A valine at the very end of the chain marks one edge of the binding site on the target, a response regulator receiver domain-containing protein from Chryseobacterium. The site takes in two strands and parts of the neighbouring helices and loops.

Target sequence: MTKDYLNVFLIEDDEGKRIFFENIFTDSKIAITTNTFHNVKCVMDLLGEEDILVPEMVWINKSILEKDNSEFLSEIKSDVKFNTMVILIYSEKFKNDEEDDFLVKGANILMKLPDNYKDMKKIVSEIITINWQYHTSGFNKNNFIMKV

Starting sequence of the 75-residue minibinder: EDDSVLAIKFAGVIIRFNKKDEEVTIRFDGREVKLGVNESVEAEVEDDDELKYVSIDVRKDGDRLVVVVDVEYLR

Backbone model:
């Protein structure tokens, strides 16, 4: 199966962070189409439509997920239509037991935001590369290489 | 100084990264294994009624910890 680009949904209500991620995605060697949403409800409404284009990745600010008191993860993972969708939760900080809870509920990647732009750009690019490999499966669909 | 990628869940396996100690913790089927540089684990994992064989290998490339994951679905 051949893909030309990654379709990424970004759930972020801070304009600075939204622009920051969009700039990094635009600079990526891998072509990325980004759709940005301010809250989880808008994404759930869109994904609930019958003929939607399912994104390869959803990037969610932890603070928005917590604010909306959302069943987003459980609803997404309960629908086979979204099986290949990679859910990434990012935050400046994660609490001790919080990580396990997100992973059990269906998050695929937990990313701690670095405190500087250079490291942020580097890690975001690596995650995009890994997900490109996963979704294009040049190496048997079911493997990946992670560098941290 | 802390890892930027804290954890990845893939194919029923949770991989937690500890860059400071140059190791990863692999969790599957309620079990936990720690792997350091040049170590590997292979296991059968059952998740979502799928039985799969997972191979995880840890290497070092410069200052980076490299984790290679390979999954073969058995049924």
């Amino acid at each position: 199966m051949t893909k030309d680009y990654l379709n990424v949904f970004l759930i972020e209500d801070d304009e600075g962070k939204r622009i920051f991620f969009e700039n990094i995605f635009t600079d990526s060697k891998i072509a990325i189409t980004t759709n940005t949403f301010h809250n989880v409800k808008c994404v759930m409404d869109l994904l609930g439509e019958e003929d939607i284009l399912v994104p390869e990745m959803v990037w969610i600010n932890k603070s928005i997920l917590e604010k909306d008191n959302s069943e987003f993860l459980s609803e997404i993972k309960s629908d086979v239509k979204f099986n290949t969708m990679v859910i990434l939760i990012y935050s400046e900080k994660f609490k001790n037991d919080e990580e396990d809870d997100f992973l059990v509920k269906g998050a695929n990647i937990l990313m701690k935001l670095p405190d500087n732009y250079k490291d942020m750009k580097k890690i975001v690019s690596e995650i995009i590369t890994i997900n490109w490999q996963y979704h294009t499966s040049g190496f048997n669909k079911n493997n990946f290489i992670m560098k941290v | 100084e802390d890892d930027s990628v804290l954890a990845i869940k893939f194919a029923g396996v949770i991989i937690r990264f500890n860059k400071k100690d140059e190791e990863v913790t692999i969790r599957f089927d309620g079990r936990e294994v720690k792997l350091g540089v040049n170590e590997s684990v292979e296991a059968e994992v059952e998740d979502d009624d799928e039985l799969k064989y997972v191979s995880i290998d840890v290497r070092k490339d410069g200052d980076r910890l490299v984790v290679v994951v390979d999954v073969e679905y058995l049924r």

All structures and binding effects described here are computed predictions, not measurements. Each trial modifies the best design so far, called the template. Residues numbered up to 75 are the binder's, and all higher numbers refer to the target.

## Trial 1

R16K/F17M/R27L/L65A replaces two binder arginines that form salt bridges, R16 with target E99 and D100, and R27 with D100. F17 rests on target M146 and V148, and L65 pairs with the V148 backbone. With these substitutions, predicted affinity falls sharply. No reliable complex emerges. Disturbing the salt bridges is a plausible cause, though no substitution is tested alone.

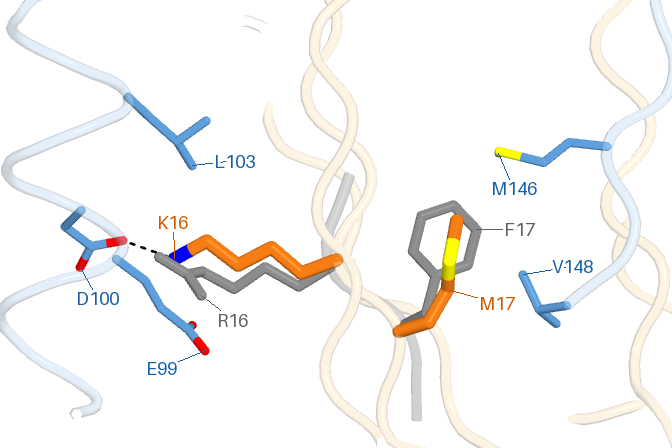
R16K/F17M near target E99, D100, M146 and V148, with old side chains in gray, new ones in orange and target residues in blue. The close-ups each come from a single predicted structure, whose polar contacts are dashed; the description keeps to bonds found in a majority of the models.

## Trial 2

In K9T/I15W/V66Y, the original K9 hydrogen-bonds to the backbones of target L103 and N108, I15 grazes F144, and V66 lies against K147. The variant is predicted to bind far less tightly than the template. Its placement is uncertain, but threonine may be too short to reach the L103 backbone as lysine does.

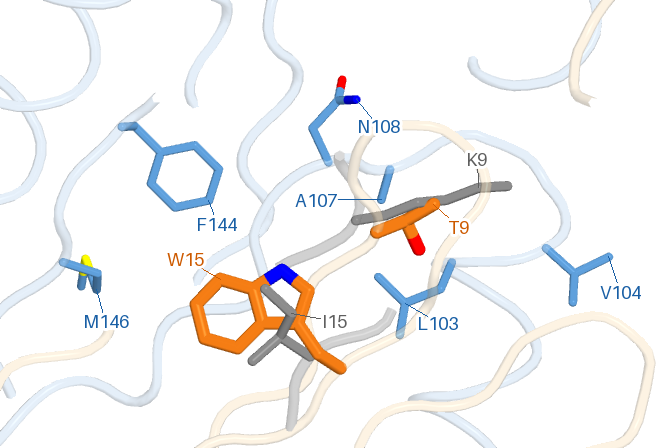
K9T/I15W overlaid on the template's pose, near target L103, N108 and F144.

## Trial 3

S4T/K9Y/F10M/L65Y alters three binder residues that pair with the target backbone, at K112, N108 and V148, along with F10, which contacts Y134, N142 and F144. The computed outcome is a much looser binder than the template. With no dependable structure, the loss cannot be traced to a particular contact.

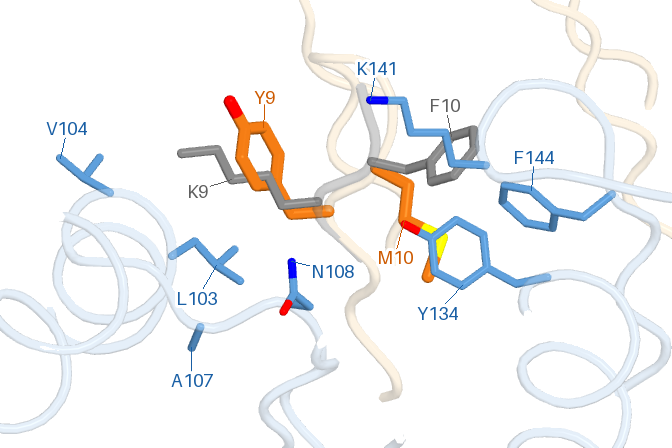
K9Y/F10M with target L103, N108, Y134 and F144.

## Trial 4

L6V/K9L/D61H changes binder K9 together with L6, which sits against target F94 and K112, and D61, which skims K147. Affinity is expected to drop steeply. The binding mode is unresolved, although leucine, like threonine and tyrosine, lacks the flexible amine-tipped chain that may suit position 9.

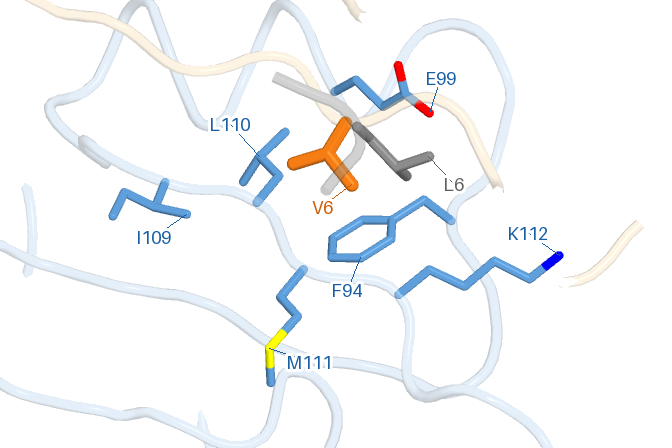
L6V overlaid on the template's pose, near target F94, L110 and K112.

## Trial 5

V5D puts an acid in place of a binder valine that contacts target I123 and I127. This variant is predicted to bind far more tightly, and it becomes the template.

D5 takes over from S4 as the backbone partner of target K112. Binder D3 now contacts F94 and K112 and hydrogen-bonds to the F94 backbone, while S4 bonds to E99 and L6 moves onto M111, I123 and M146. The start of the first strand thus appears to change register. Aspartate is poorly suited to a hydrophobic surface, so it may favor an arrangement in which the neighbouring leucine covers that surface instead.

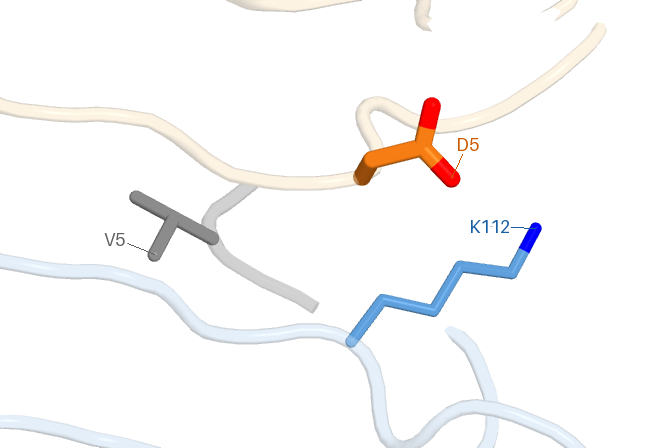
V5D beside target K112, with the earlier binder overlaid on the variant's pose.

## Trial 6

E1R/L6Y/V67F affects binder E1, in glancing contact with target N96, L6 on its hydrophobic patch, and V67, a backbone partner of M146. The modelled result is a far looser binder than the template. No trustworthy pose is found. The aromatic rings may be too bulky for the space around target M146.

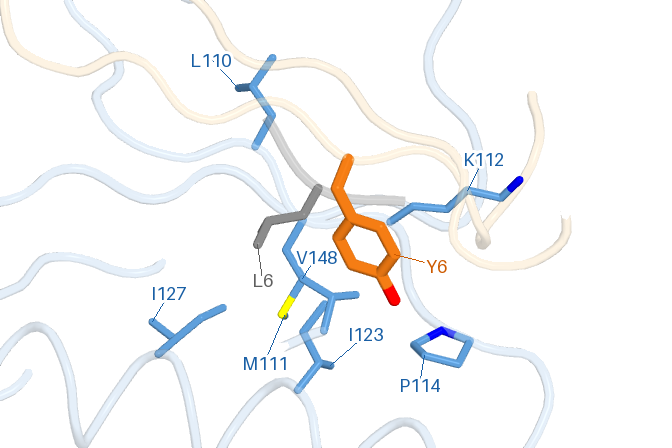
L6Y overlaid on the template's pose, near target M111, I123 and I127.

## Trial 7

S4Q/D5K/R16A/D61T changes a set of polar binder residues. S4 hydrogen-bonds to target E99, D5 pairs with the K112 backbone, R16 bridges to E99 and D100, and D61 bridges to K147. Under these substitutions, computed affinity decreases greatly. The complex is poorly defined, but removing salt bridges and placing a positive charge near K112 could both contribute.

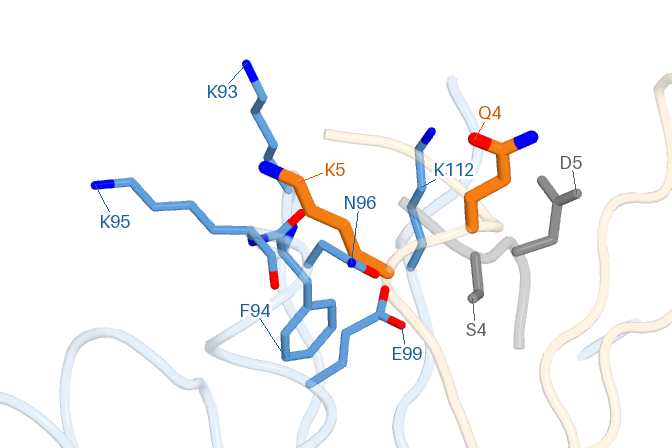
S4Q/D5K overlaid on the template's pose, near target F94, E99 and K112.

## Trial 8

In E1S/F17I/F28W, binder E1 only brushes target N96, F17 rests on M146 and V148, and F28 has no lasting target contact. The variant is predicted to bind more tightly than the template, and all three substitutions are carried forward.

I17 keeps the same partners, while S1 and W28 make no consistent contact. Binder L6 gains target I127, V67 settles against M146, and D70 hydrogen-bonds to N143, whereas F10 loses K141 and N143 and I15 eases off F144. A smaller, strand-favoring isoleucine may let nearby residues seat better, but its effect is not isolated.

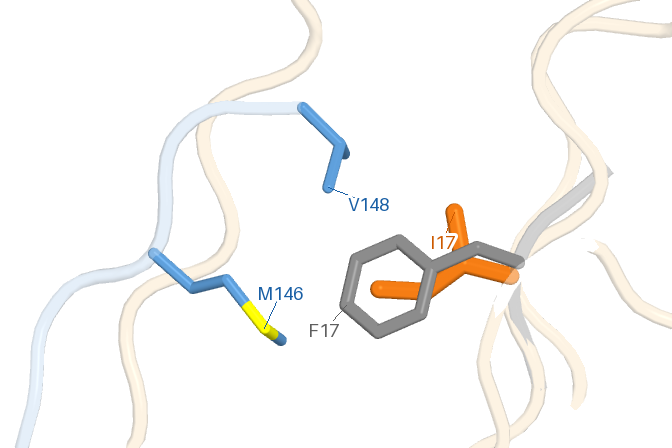
F17I with target M146 and V148.

## Trial 9

K9L/I14Y/K19Y/V69S replaces binder K9 and I14, both against target L103, K19 against V148, and V69, which meets F144 through backbone pairing and packing. The prediction is a much looser binder than the template. No pose can be assigned with confidence. Losing the K9 amine and the nonpolar surface of V69 offers a possible explanation.

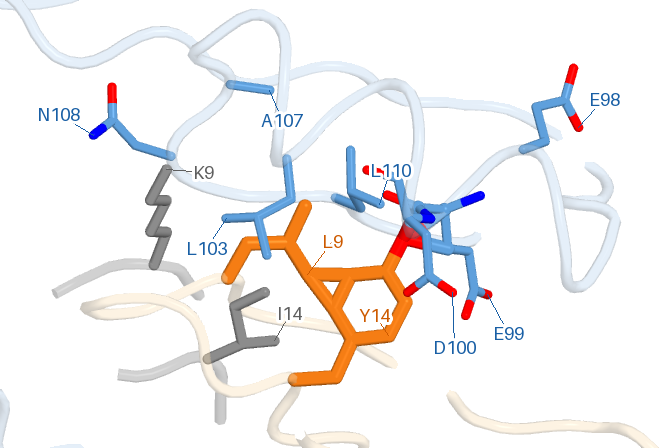
K9L/I14Y with target D100, L103 and N108.

## Trial 10

In D2E/R27H/V67R/D70P, binder D2 lightly contacts target N96, R27 bridges to D100, V67 pairs with and leans on M146, and D70 hydrogen-bonds to N143. With this set, affinity is expected to decrease markedly.

The binder shifts on the target. H27 loses D100, R67 lies against K147 without the M146 backbone bond, and P70 meets F144. Proline lacks a backbone NH and arginine brings charge to a nonpolar contact, so both may disrupt strand pairing. A new bridge from binder K19 to target E126 apparently does not compensate.

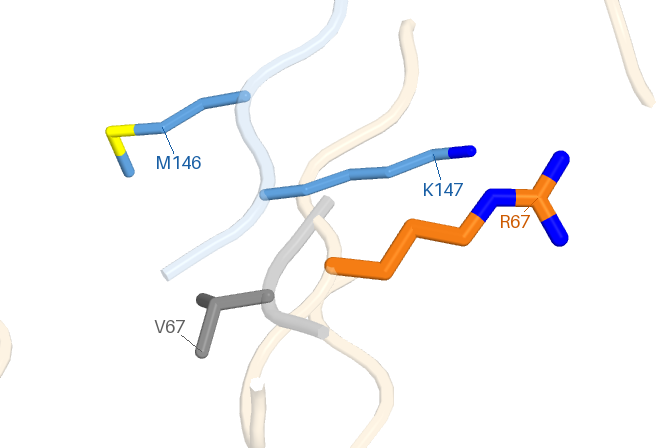
V67R with target M146 and K147.

## Trial 11

F10L/R16T/K19L/V69T changes binder F10 and V69, which both contact target F144, as well as R16 at the acidic pair and K19 at V148. The variant binds far less tightly than the template in the prediction. Its position is undetermined, but threonine cannot supply the R16 salt bridges, which may account for part of the loss.

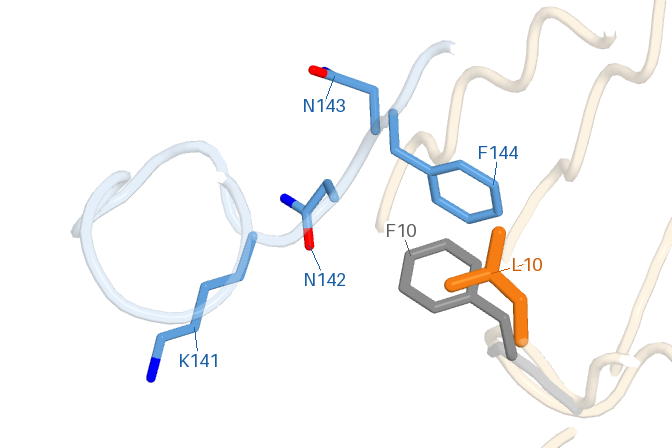
F10L overlaid on the template's pose, near target N142 and F144.

## Trial 12

D3L/L6R/A7G/I8F is confined to the binder's N-terminal segment. D3 engages target F94 and bridges to K112, L6 contacts M111, I123 and I127, A7 pairs with L110, and I8 touches I109 and M146. The computed outcome is far looser binding. No credible complex results, perhaps because arginine puts charge into a hydrophobic patch while glycine destabilizes the strand.

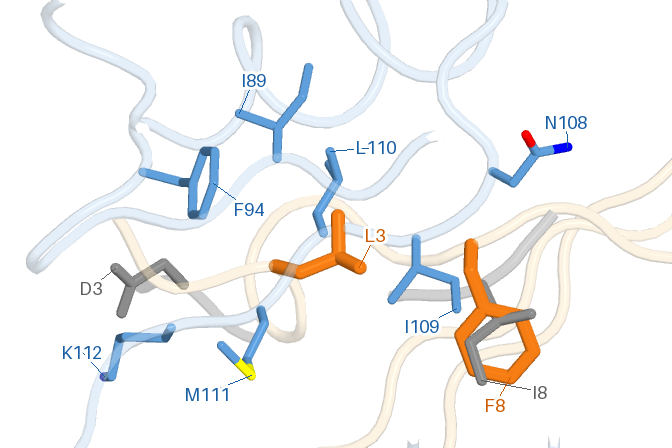
D3L/I8F overlaid on the template's pose, near target F94, I109 and K112.

## Trial 13

D3M/R64W/V67Y/V69W replaces binder D3 and R64, which bridge to target K112 and E126 respectively, and the valines paired with M146 and F144. Predicted affinity declines heavily.

M3 stays against K112 without a salt bridge. W64 takes the V148 backbone bond from binder L65, Y67 moves to I145, and W69 scarcely reaches N142 and N143. The large rings appear to push the binder's last strand out of register.

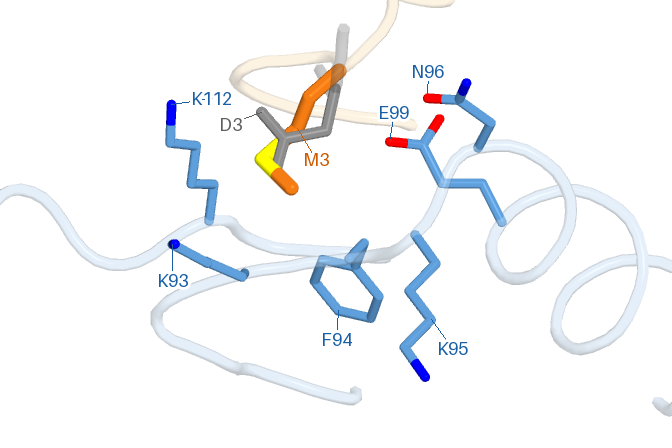
D3M with target K93, F94 and K112.

## Trial 14

A7I enlarges a binder alanine that touches target L110 and pairs with its backbone. The variant is predicted to bind about as tightly as the template and is not retained. I7 adds contacts with target E99 and L103, but binder D3 loses contacts with F94 and K112, and the two effects may cancel.

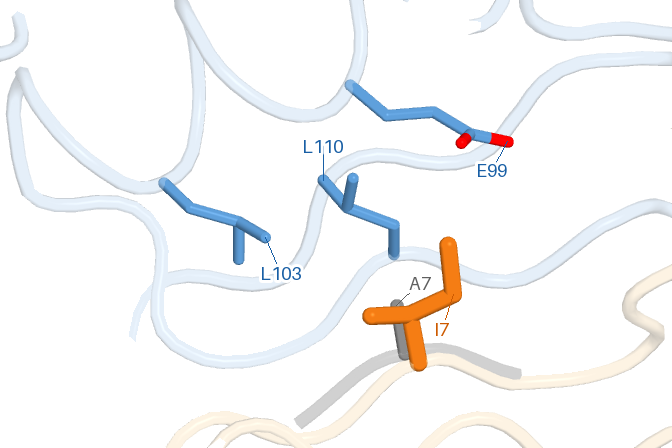
A7I with target E99, L103 and L110.

## Trial 15

In S4N/I14E/V66A/Y73M, binder S4 bonds to target E99, while I14, V66 and Y73 rest on L103, K147 and N142 respectively. The modelled binder is much looser than the template. It has no well-defined placement, but a glutamate facing hydrophobic L103, close to acidic E99 and D100, is probably unfavorable.

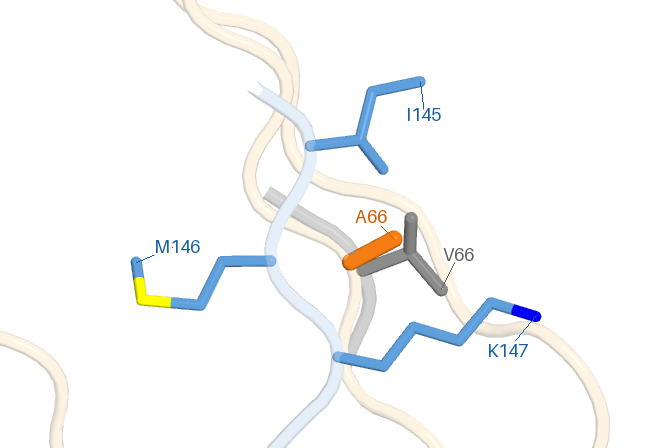
V66A overlaid on the template's pose, near target I145, M146 and K147.

## Trial 16

D3E/I17R/L65M/Y73K alters binder D3 at target F94 and K112, I17 at M146 and V148, L65 at the V148 backbone, and Y73 at N142. With these changes, affinity is predicted to fall a long way.

E3 keeps only the K112 salt bridge, R17 trades M146 for a bridge to E126, M65 adds packing against V148, and K73 disengages. Binder S4 also loses E99, and L6 loses I123. These scattered losses seem to outweigh the added charge pair.

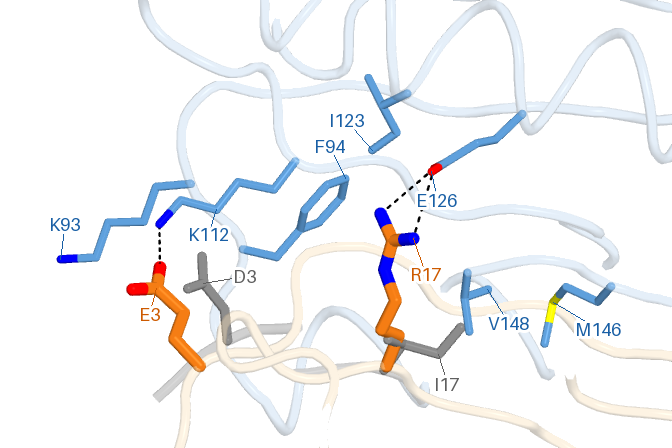
D3E/I17R with target F94, K112, E126 and V148.

## Trial 17

A7I/F10H/I15L/V68A combines the substitution beside target L110 with changes to binder F10, which rests on F144, I15, which grazes it, and V68, which contacts I145. This variant is predicted to bind more tightly and becomes the template.

I7 again reaches E99 and L103, and D3 again loses contacts. H10 keeps F144 and hydrogen-bonds to the N142 backbone, while L15 and A68 make little or no contact. Binder V71 and Y73 gain hydrogen bonds to N143 and N142 respectively. Since A7I alone is neutral, the gain probably requires at least one other substitution, with the polar ring of H10 a reasonable candidate.

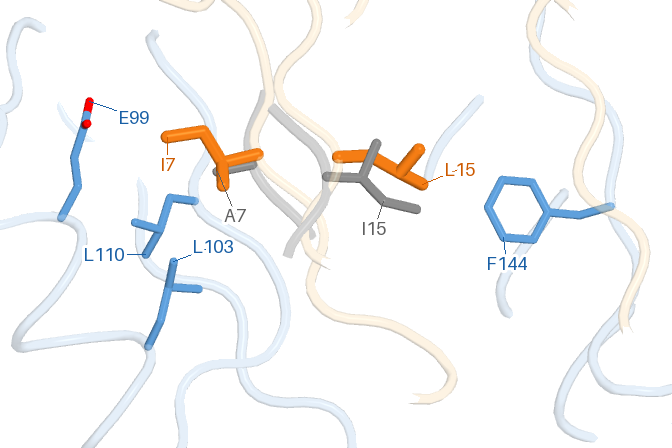
A7I/I15L with target E99, L103, L110 and F144.

## Trial 18

D29E lengthens a binder loop residue that has no persistent target contact. The computed outcome is a binder on par with the template, which stays unchanged. E29 is likewise off the interface, consistent with a neutral exchange of acids.

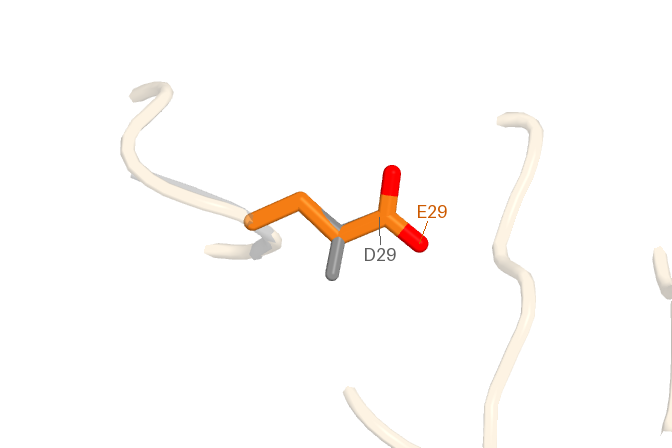
D29E in the binder, with no target residue near enough to be drawn.

## Trial 19

In L6M/I17Y/V69M/Y73H, binder L6 contacts target M111, I123 and M146, I17 touches V148, V69 pairs with F144, and Y73 bonds to N142. Affinity is expected to decrease sharply.

Y17, M69 and H73 keep those partners, but M6 exchanges M111 and I123 for I127. Binder I8 loses M146 as V67 gains packing there, and K19 leaves V148 for a bridge to D119. Poorer hydrophobic fit may contribute, although these modest changes do not explain so large a loss.

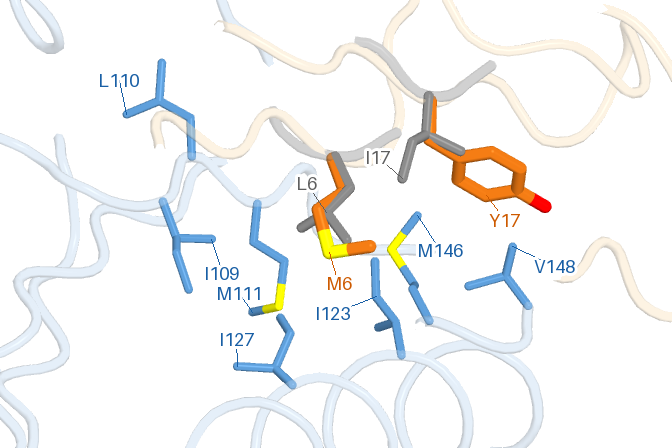
L6M/I17Y with target M111, I123, I127, M146 and V148.

## Final design and target preferences

The best design is that of trial 17. It carries E1S/V5D/A7I/F10H/I15L/F17I/F28W/V68A and is predicted to bind far more tightly than the starting design, with a confidently modelled interface.

Final sequence: SDDSDLIIKHAGVILRINKKDEEVTIRWDGREVKLGVNESVEAEVEDDDELKYVSIDVRKDGDRLVVAVDVEYLR

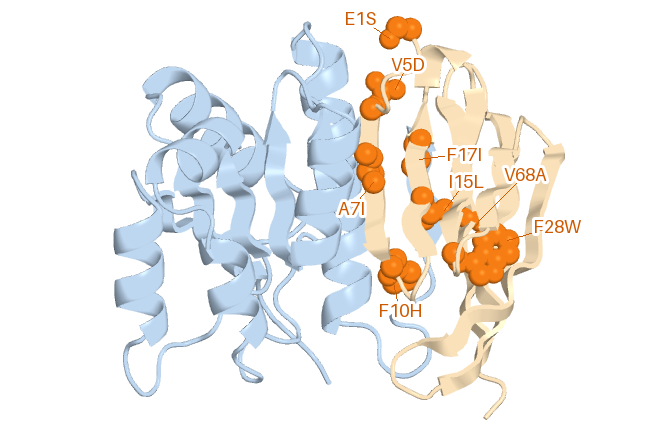
The final complex, with the target in pale blue, the binder in pale orange and side chains that differ from the start as orange spheres.

The predictions favor a binder that pairs its backbone with both target strands. Binder positions 5, 7 and 9 meet K112, L110 and N108, and positions 65, 67 and 69 meet V148, M146 and F144. Aspartate at position 5 is the only substitution with a predicted benefit shown in isolation.

Aliphatic side chains are favored on the hydrophobic surfaces: binder L6 against M111 and I123, I8 against M146, I14 against L103, I17 against V148, and valines at 67 and 69. Position 7 accepts alanine or isoleucine. Around these, the preferred designs match charges, with binder R16 and R27 at the E99 and D100 patch, D61 at K147 and R64 at E126. They also keep K9 for the L103 backbone and offer hydrogen bonds from H10, D70 and Y73 to target N142 and N143.

The predictions disfavor variants with aromatic or positively charged residues at binder positions 6 and 67, glycine or proline in the pairing strands, or replacements of K9, R16 or V69. Each of these is tested only alongside other substitutions, so the individual penalties remain inferences.